# Substitutions in a minibinder against a DUF1801 domain-containing protein

The surface covered by the binder is a patch of strands and loops on a DUF1801 domain-containing protein from Actinomycetes, where aromatic and methionine side chains lie among polar and charged ones. An 89-residue helical minibinder meets it with helices 1, 3 and 4. Every structure described here, and every rise, fall or lack of change in binding, is a computational estimate rather than a measurement.

Target sequence: MAKTHPHIESPTPEDLTRVAGERPLVDVYLALHQLVIDTLPGIANSVDTVDAAIGYGAHQYGYNGWGMAAVMPYTKWVSLTLMKGSQLDDPAGLLTGSASMRHIKLASLEDLEARRDGIVALTIAASEMNS

Starting binder sequence: MSEQEKIIERMDELIDAEIELLKKGKIGGDPKIAKEIEELAEKLKKKLKDKEAREELEEIMEAFKNATSNDERTAALMDLKILHHMLRN

Predicted complex (target, then binder):
């Protein structure tokens, strides 16, 4: 079906570079992915090769469907989406959104570095909230 | 296949078509596709038993309608696909 895109399981940086193609924020996309898998070693993940969207933690952490989190590249930002972000304590105020899904929007490597510790903490908290 | 699954499959087809137009620079996408997505979202909302899923769907559709850039519209459509993945299992 046209709605089903090919996926790559556990994509390498080379896979992700190829999938991201000429998108302008590939450096942020790769760095954010690496941060997630470094934070949660062994987390199941795959990338949609058309949308370049990476899903993390399908069923591993009690999440359903596509999982705990996703990384999605847009023209002017890369998002980290946390599926149950409304339930997370967000002391640094990193999350945007008003329903269950919450997002961290990064426009640069500088944005990522400024928020690195907060992203790590939120990612860990998301992995623990359903266990 | 359930009626809910049929609605989701049709929505995902429309979502992929709209995202392709937005990525190619068509400002705001195709309004006929957007209207059909909105109509199907209303049908899906009526079938969802989970209050949290209904609230999420409402928020995503509000973001879609109120988006001020192609990136924002695409992001709302991607959130909708994520919700659909969560509903399938």
């Amino acid at each position: 079906m046209a709605k089903t895109h090919p996926h790559i399981e556990s994509p390498t940086p080379e896979d992700l570079t190829r999938v991201a193609g000429e998108r302008p924020l590939v450096d942020v996309y790769l760095a954010l992915h690496q941060l997630v898998i470094d934070t949660l070693p062994g987390i199941a993940n795959s990338v949609d090769t058309v949308d370049a969207a990476i899903g993390y933690g399908a069923h591993q952490y009690g999440y359903n469907g596509w999982g705990m989190a996703a990384v999605m590249p847009y023209t002017k930002w890369v998002s980290l989406t946390l599926m149950k972000g409304s339930q997370l304590d967000d002391p640094a105020g990193l999350l945007t959104g008003s329903a269950s899904m919450r997002h961290i929007k990064l426009a640069s490597l500088e944005d990522l570095e400024a928020r690195r510790d907060g992203i790590v903490a939120l990612t860990i908290a998301a992995s623990e909230m359903n266990s | 296949m359930s009626e809910q699954e049929k609605i989701i499959e049709r929505m995902d087809e429309l979502i992929d078509a709209e995202i392709e137009l937005l990525k190619k620079g068509k400002i705001g996408g195709d309004p006929k596709i957007a209207k059909e997505i909105e109509e199907l979202a209303e049908k899906l909302k009526k079938k969802l038993k989970d209050k949290e899923a209904r609230e999420e769907l409402e928020e995503i559709m509000e973001a879609f309608k109120n988006a001020t850039s192609n990136d924002e519209r695409t992001a709302a459509l991607m959130d909708l696909k994520i919700l659909h993945h969560m509903l399938r299992n």

Each mutant is built on, and compared with, the best design so far, called the working design. Substitutions always refer to the binder.

## 1. A75E and H85G

Together, A75E and H85G give a predicted gain. In helix 4, the alanine touches only target Y74, whereas glutamate also reaches H103, hydrogen-bonds to W77 and S79, and forms a salt bridge with K105. Glycine gives up the histidine's packing on target W66. The new polar network is a plausible cause, although the two effects are not separated. Both substitutions enter the working design.

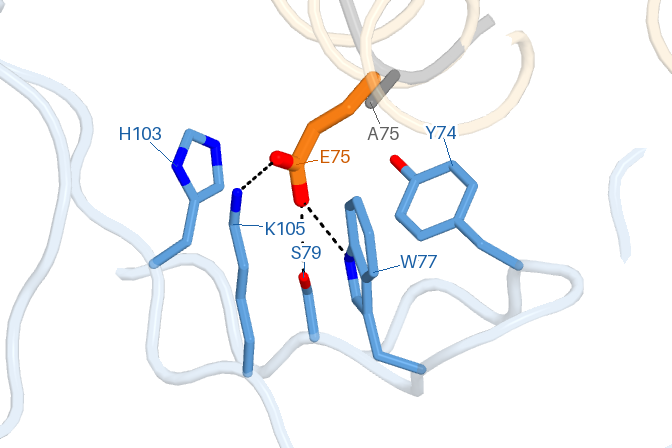
A75E beside target Y74, W77, S79, H103 and K105, with the old side chain gray, the new one orange and target residues blue. These views use one predicted model apiece and draw its polar contacts as dashes; a bond that most other predictions lack is treated as absent in the text.

## 2. E75Y and K81Q

With E75Y and K81Q, predicted binding is greatly reduced. Tyrosine rests against target Y74 and W77 but loses the glutamate's hydrogen bonds and salt bridge, while glutamine, also in helix 4, drops the salt bridge to target D51. The binder shifts, perhaps because both charge pairs are gone. The working design stays as it is.

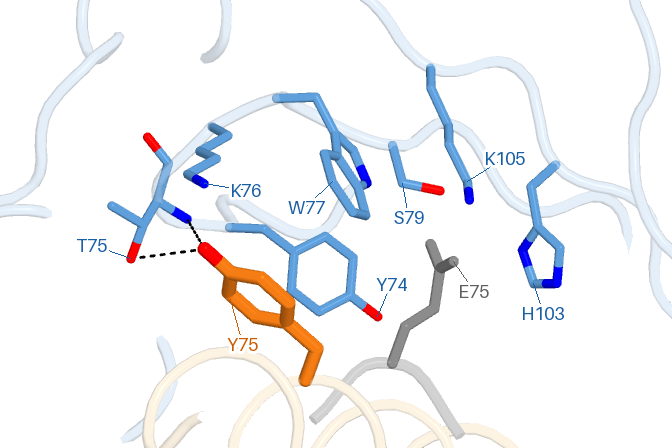
E75Y among target Y74, W77, S79, H103 and K105.

## 3. E56L and K81L

The calculation strongly disfavors E56L with K81L. From helix 3, E56 hydrogen-bonds to the backbone of target S100 and M101; leucine cannot, and merely packs on M101. L81 exchanges the salt bridge to target D51 for contact with Y63. Nonpolar contact seems a poor replacement at one or both sites, and neither substitution is kept.

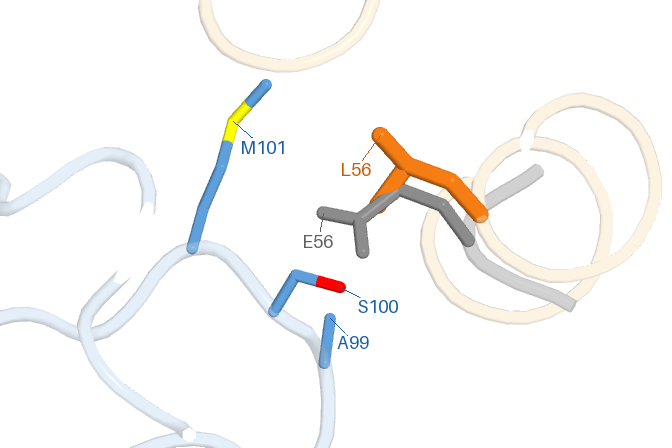
E56L beside target A99, S100 and M101.

## 4. E59A and M86Q

Predicted binding is improved by E59A and M86Q. In helix 3, alanine still lies against target A99 but lacks the glutamate's hydrogen bond to S98. In helix 4, glutamine only grazes target M83, on which methionine packs. These reduced contacts do not explain the gain. The pair joins the working design.

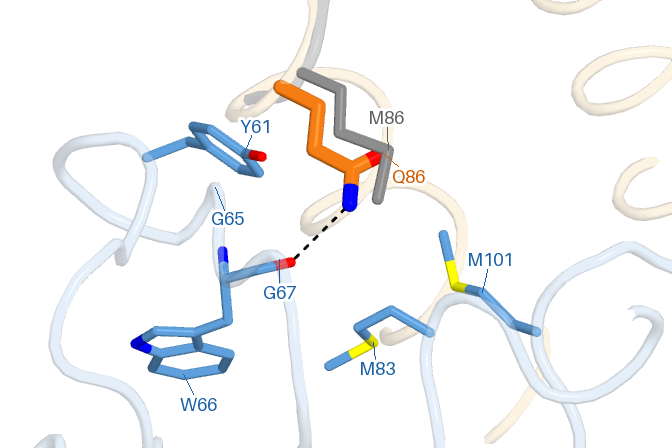
M86Q near target W66, M83 and M101.

## 5. I60F and G85N

Combining I60F with G85N brings a large predicted loss. Phenylalanine presses on target A99 and M101, where isoleucine only brushes M101, and nearby binder E56 loses its backbone hydrogen bond to M101 while gaining a bond to S100. Asparagine, like glycine, hardly meets target Y63 and N64. The ring may disturb the helix 3 contacts, but its effect is not isolated. The mutant is dropped.

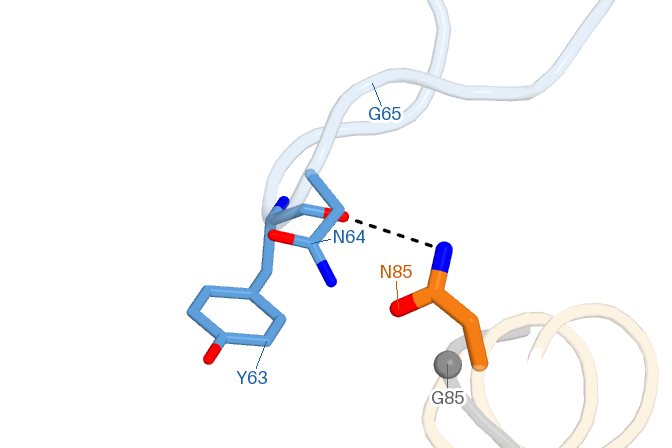
G85N near target Y63, N64 and G65.

## 6. E56Y and R88M

E56Y and R88M together are expected to hurt badly. Tyrosine covers target A99, S100 and M101 without the glutamate's backbone hydrogen bonds. In helix 4, methionine packs on target M1, replacing the arginine's faint contacts with A2 and Y63. As with leucine at 56, the missing bonds are a likely cause. Neither is retained.

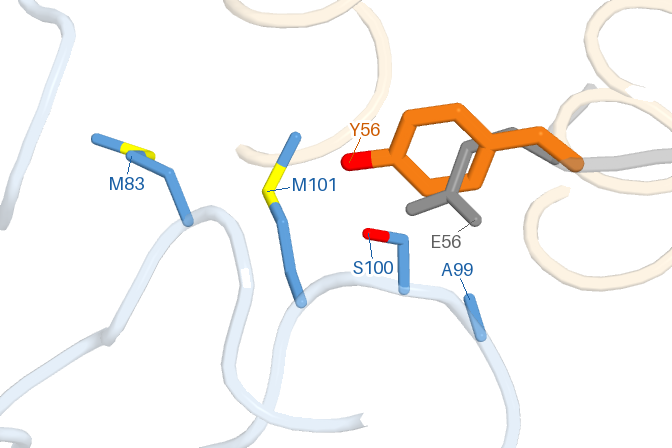
E56Y against target A99, S100 and M101.

## 7. K23H and D71N

The pair K23H and D71N is predicted to be very harmful. Histidine in helix 1 eases a like-charge approach to target R23. Asparagine in helix 4 preserves the packing on target Y74, T75 and W77 and the backbone bonds to T75 and K76, but loses the bond to the T75 side chain. A carboxylate may suit this loop better than an amide, though K23H could contribute. The working design is unaltered.

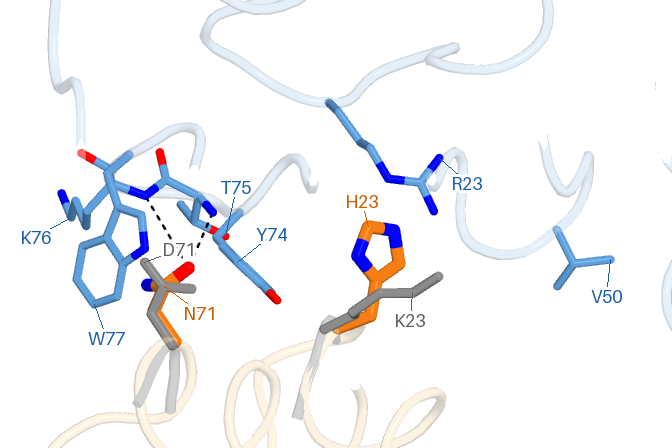
D71N and K23H, with target R23, Y74, T75, K76 and W77.

## 8. E56D

On its own, E56D is favored by the calculation. Aspartate retains the packing on target A99 and S100 and the backbone bond to S100, and trades the bond to M101 for one to the S100 side chain. Binder E52 now bonds to S100 too, while binder I60 and M78 gain packing on target M101 and W66, respectively. The shorter acid probably lets helix 3 settle more closely against the loop. D56 is carried forward.

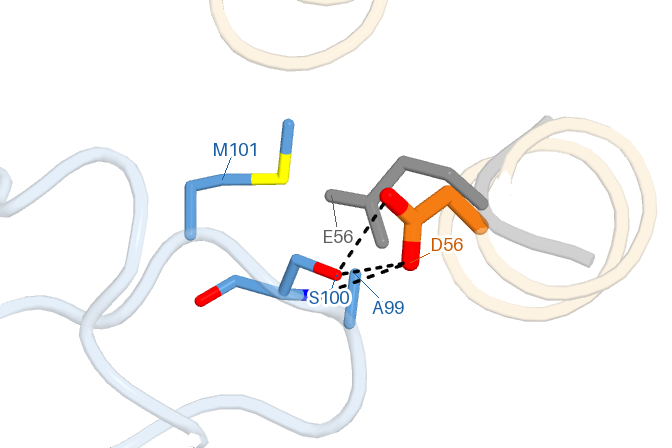
E56D beside target A99, S100 and M101.

## 9. D79S and K81R

A predicted loss follows D79S and K81R. In helix 4, serine still touches target M101 but lacks the aspartate's hydrogen bond to H103. Arginine maintains the salt bridge to target D51 and adds contact with Y63, while the new packing of binder I60 and M78 disappears. The lost bond or the bulkier base could be responsible, and both substitutions are discarded.

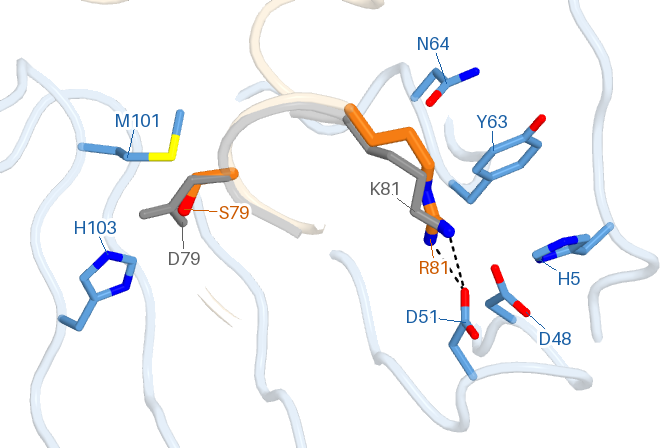
K81R and D79S, with target D51, Y63, M101 and H103.

## 10. E13Q and G85S

E13Q with G85S leaves predicted binding essentially unchanged. Position 13, in helix 1, has no lasting target contact with either side chain. Serine skims target N64 and W66, where glycine now makes no stable contact. Both sites appear peripheral, and the working design stands.

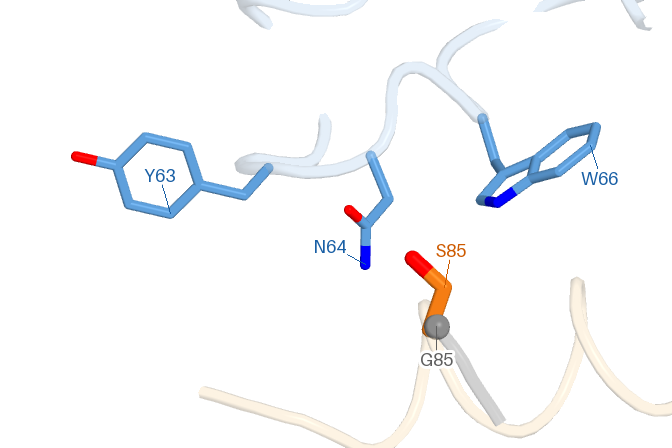
G85S near target Y63, N64 and W66.

## 11. K23R and E75A

Jointly, K23R and E75A are predicted to be harmless. Alanine gives up the polar network with target W77, S79 and K105, retaining only Y74. The new arginine remains near target R23 but gains a salt bridge and a backbone hydrogen bond to target D51. This may offset the lost network, or E75 may matter less than its contacts suggest. The working design retains K23 and E75.

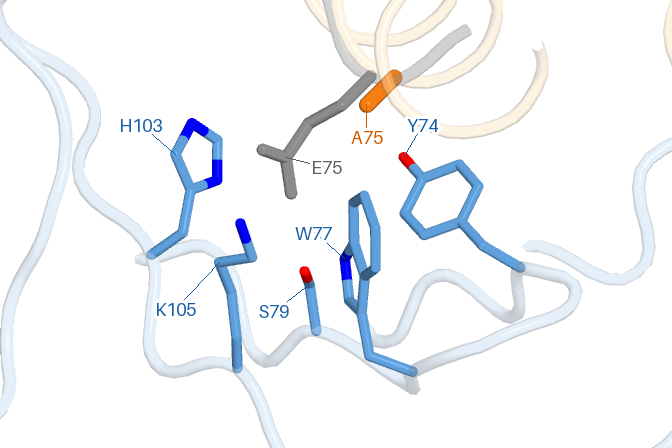
E75A among target Y74, W77, S79, H103 and K105.

## 12. E13Q and E52Y

The calculation is indifferent to E13Q with E52Y. Position 13 again stays clear of the target. Tyrosine in helix 3 loses the glutamate's hydrogen bond to target S100, and binder M78 and I82 lose their packing on target W66. These contacts seem dispensable here. Neither substitution is adopted.

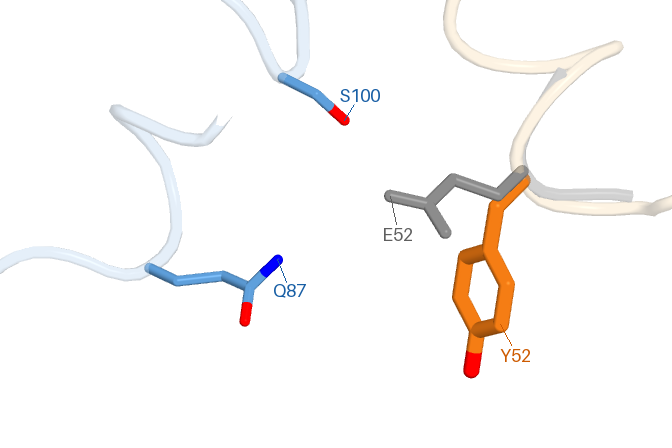
E52Y with target Q87 and S100.

## 13. E75D and M78Q

Predicted binding falls sharply with E75D and M78Q. The binder takes a different pose, in which aspartate still pairs with target K105 but moves to T96 and G97. Glutamine, in helix 4, leaves the methionine's site on target D51, W66 and M72 and hydrogen-bonds to W77, S79 and H103. A shorter acid and the loss of a hydrophobic contact may both encourage this rearrangement. The mutant is set aside.

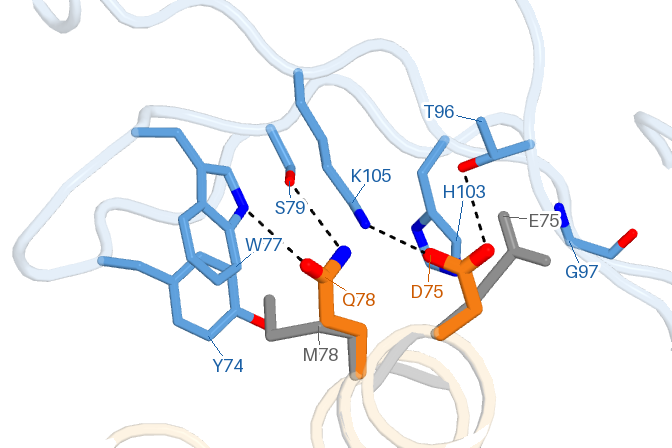
E75D and M78Q, with the old binder laid onto the new pose, near target W77, S79, T96, G97, H103 and K105.

## 14. T74I and M78E

T74I with M78E is disfavored by the calculation. Isoleucine in helix 4 packs on target Y74, as threonine does. Glutamate retains contact with target M72 but puts a negative charge beside D51, which is probably repulsive. Binder D16, D71 and E75 also lose hydrogen bonds, to target H5, T75 and W77 respectively. Neither substitution is kept.

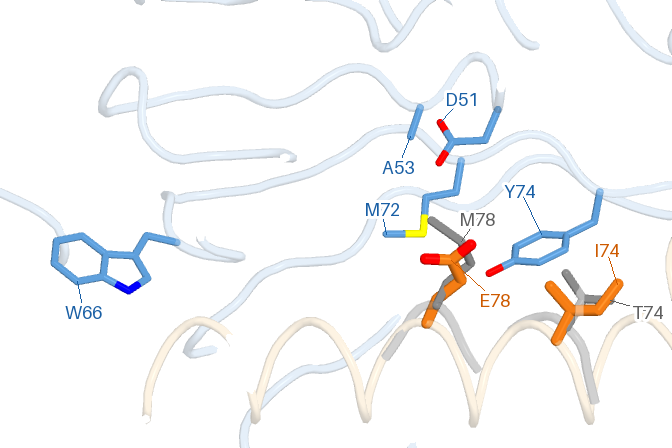
M78E and T74I, with target D51, W66, M72 and Y74.

## 15. E52M

E52M alone has no appreciable predicted effect. Methionine only brushes target S100, to which glutamate hydrogen-bonds, and binder M78 and I82 pick up target Y61 in place of W66. As with tyrosine, the bond from position 52 appears expendable. The working design keeps E52.

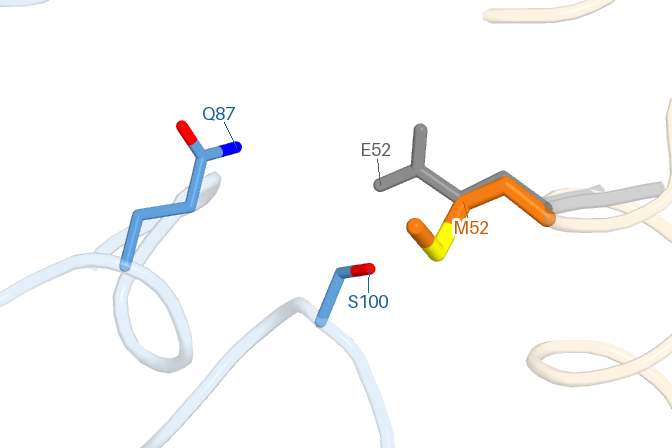
E52M with target Q87 and S100.

## 16. E9Q and E52K

With E9Q and E52K, predicted binding stays about the same. Glutamine in helix 1 loses the glutamate's packing and backbone hydrogen bond at target A2, and lysine scarcely reaches target S86 and S100. Even a charge reversal seems tolerated at 52, and the bond to the target's N-terminal segment probably adds little. Neither is carried forward.

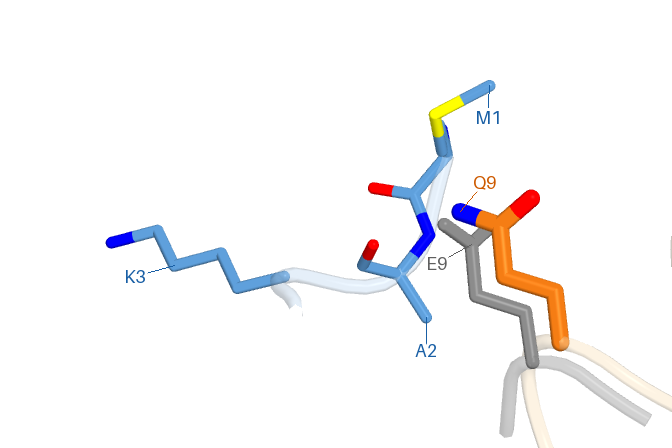
E9Q near target M1, A2 and K3.

## 17. T74V

The single substitution T74V is expected to hurt. Valine packs on target Y74 just as threonine does, but binder E75 loses its bond to target W77 and binder M78 its packing on target W66. The W77 bond also disappears in the mutant containing T74I, so the threonine hydroxyl may help to position this part of helix 4 indirectly. T74 remains.

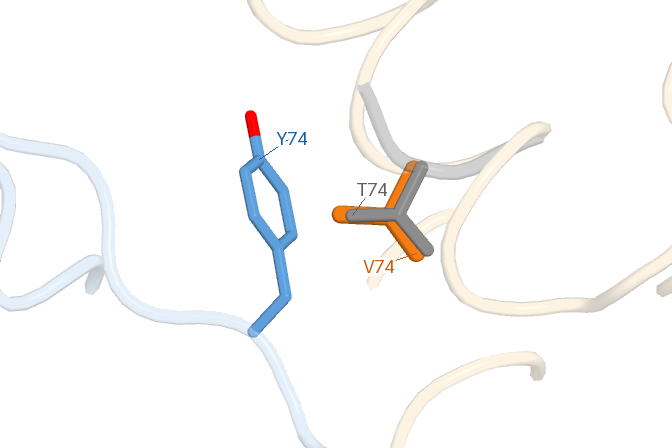
T74V against target Y74.

## What the target wants from a binder

The best design overall is mutant 8, which carries E56D, E59A, A75E, H85G and M86Q. Its predicted binding is greatly improved over the start, and its interface is modelled with confidence.

Final binder sequence: MSEQEKIIERMDELIDAEIELLKKGKIGGDPKIAKEIEELAEKLKKKLKDKEAREDLEAIMEAFKNATSNDERTEALMDLKILHGQLRN

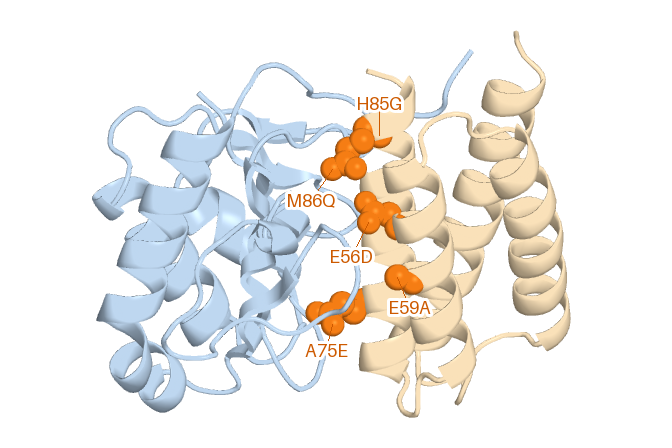
The whole final complex, with the target pale blue, the binder pale orange and side chains that differ from the start as orange spheres.

The predictions favor an interface carried by helix 4, with a hydrophobic center and polar contacts around it. Binder M78 and I82 cover target W66 and M72, and I82 extends to M83 and M101. Around them, binder D71 holds the loop at target T75 and K76, D79 bonds to target H103, and K81 pairs with target D51. Binder E75 reaches target W77, S79 and K105, although alanine is tolerated there alongside K23R. Support for these residues comes from contacts and paired substitutions only.

Single substitutions give firmer predicted preferences: a short acid at binder position 56, facing target S100, and threonine over valine at binder position 74. Binder positions 9, 13 and 52 appear permissive, and 85 accepts glycine or serine.

The calculation argues against leucine or tyrosine at 56, phenylalanine at 60, polar replacements for M78, and removing the charge at 71 or 81, although each was tested with a second substitution. In these models, added nonpolar contact does not generally make up for the loss of a well-placed hydrogen bond or salt bridge.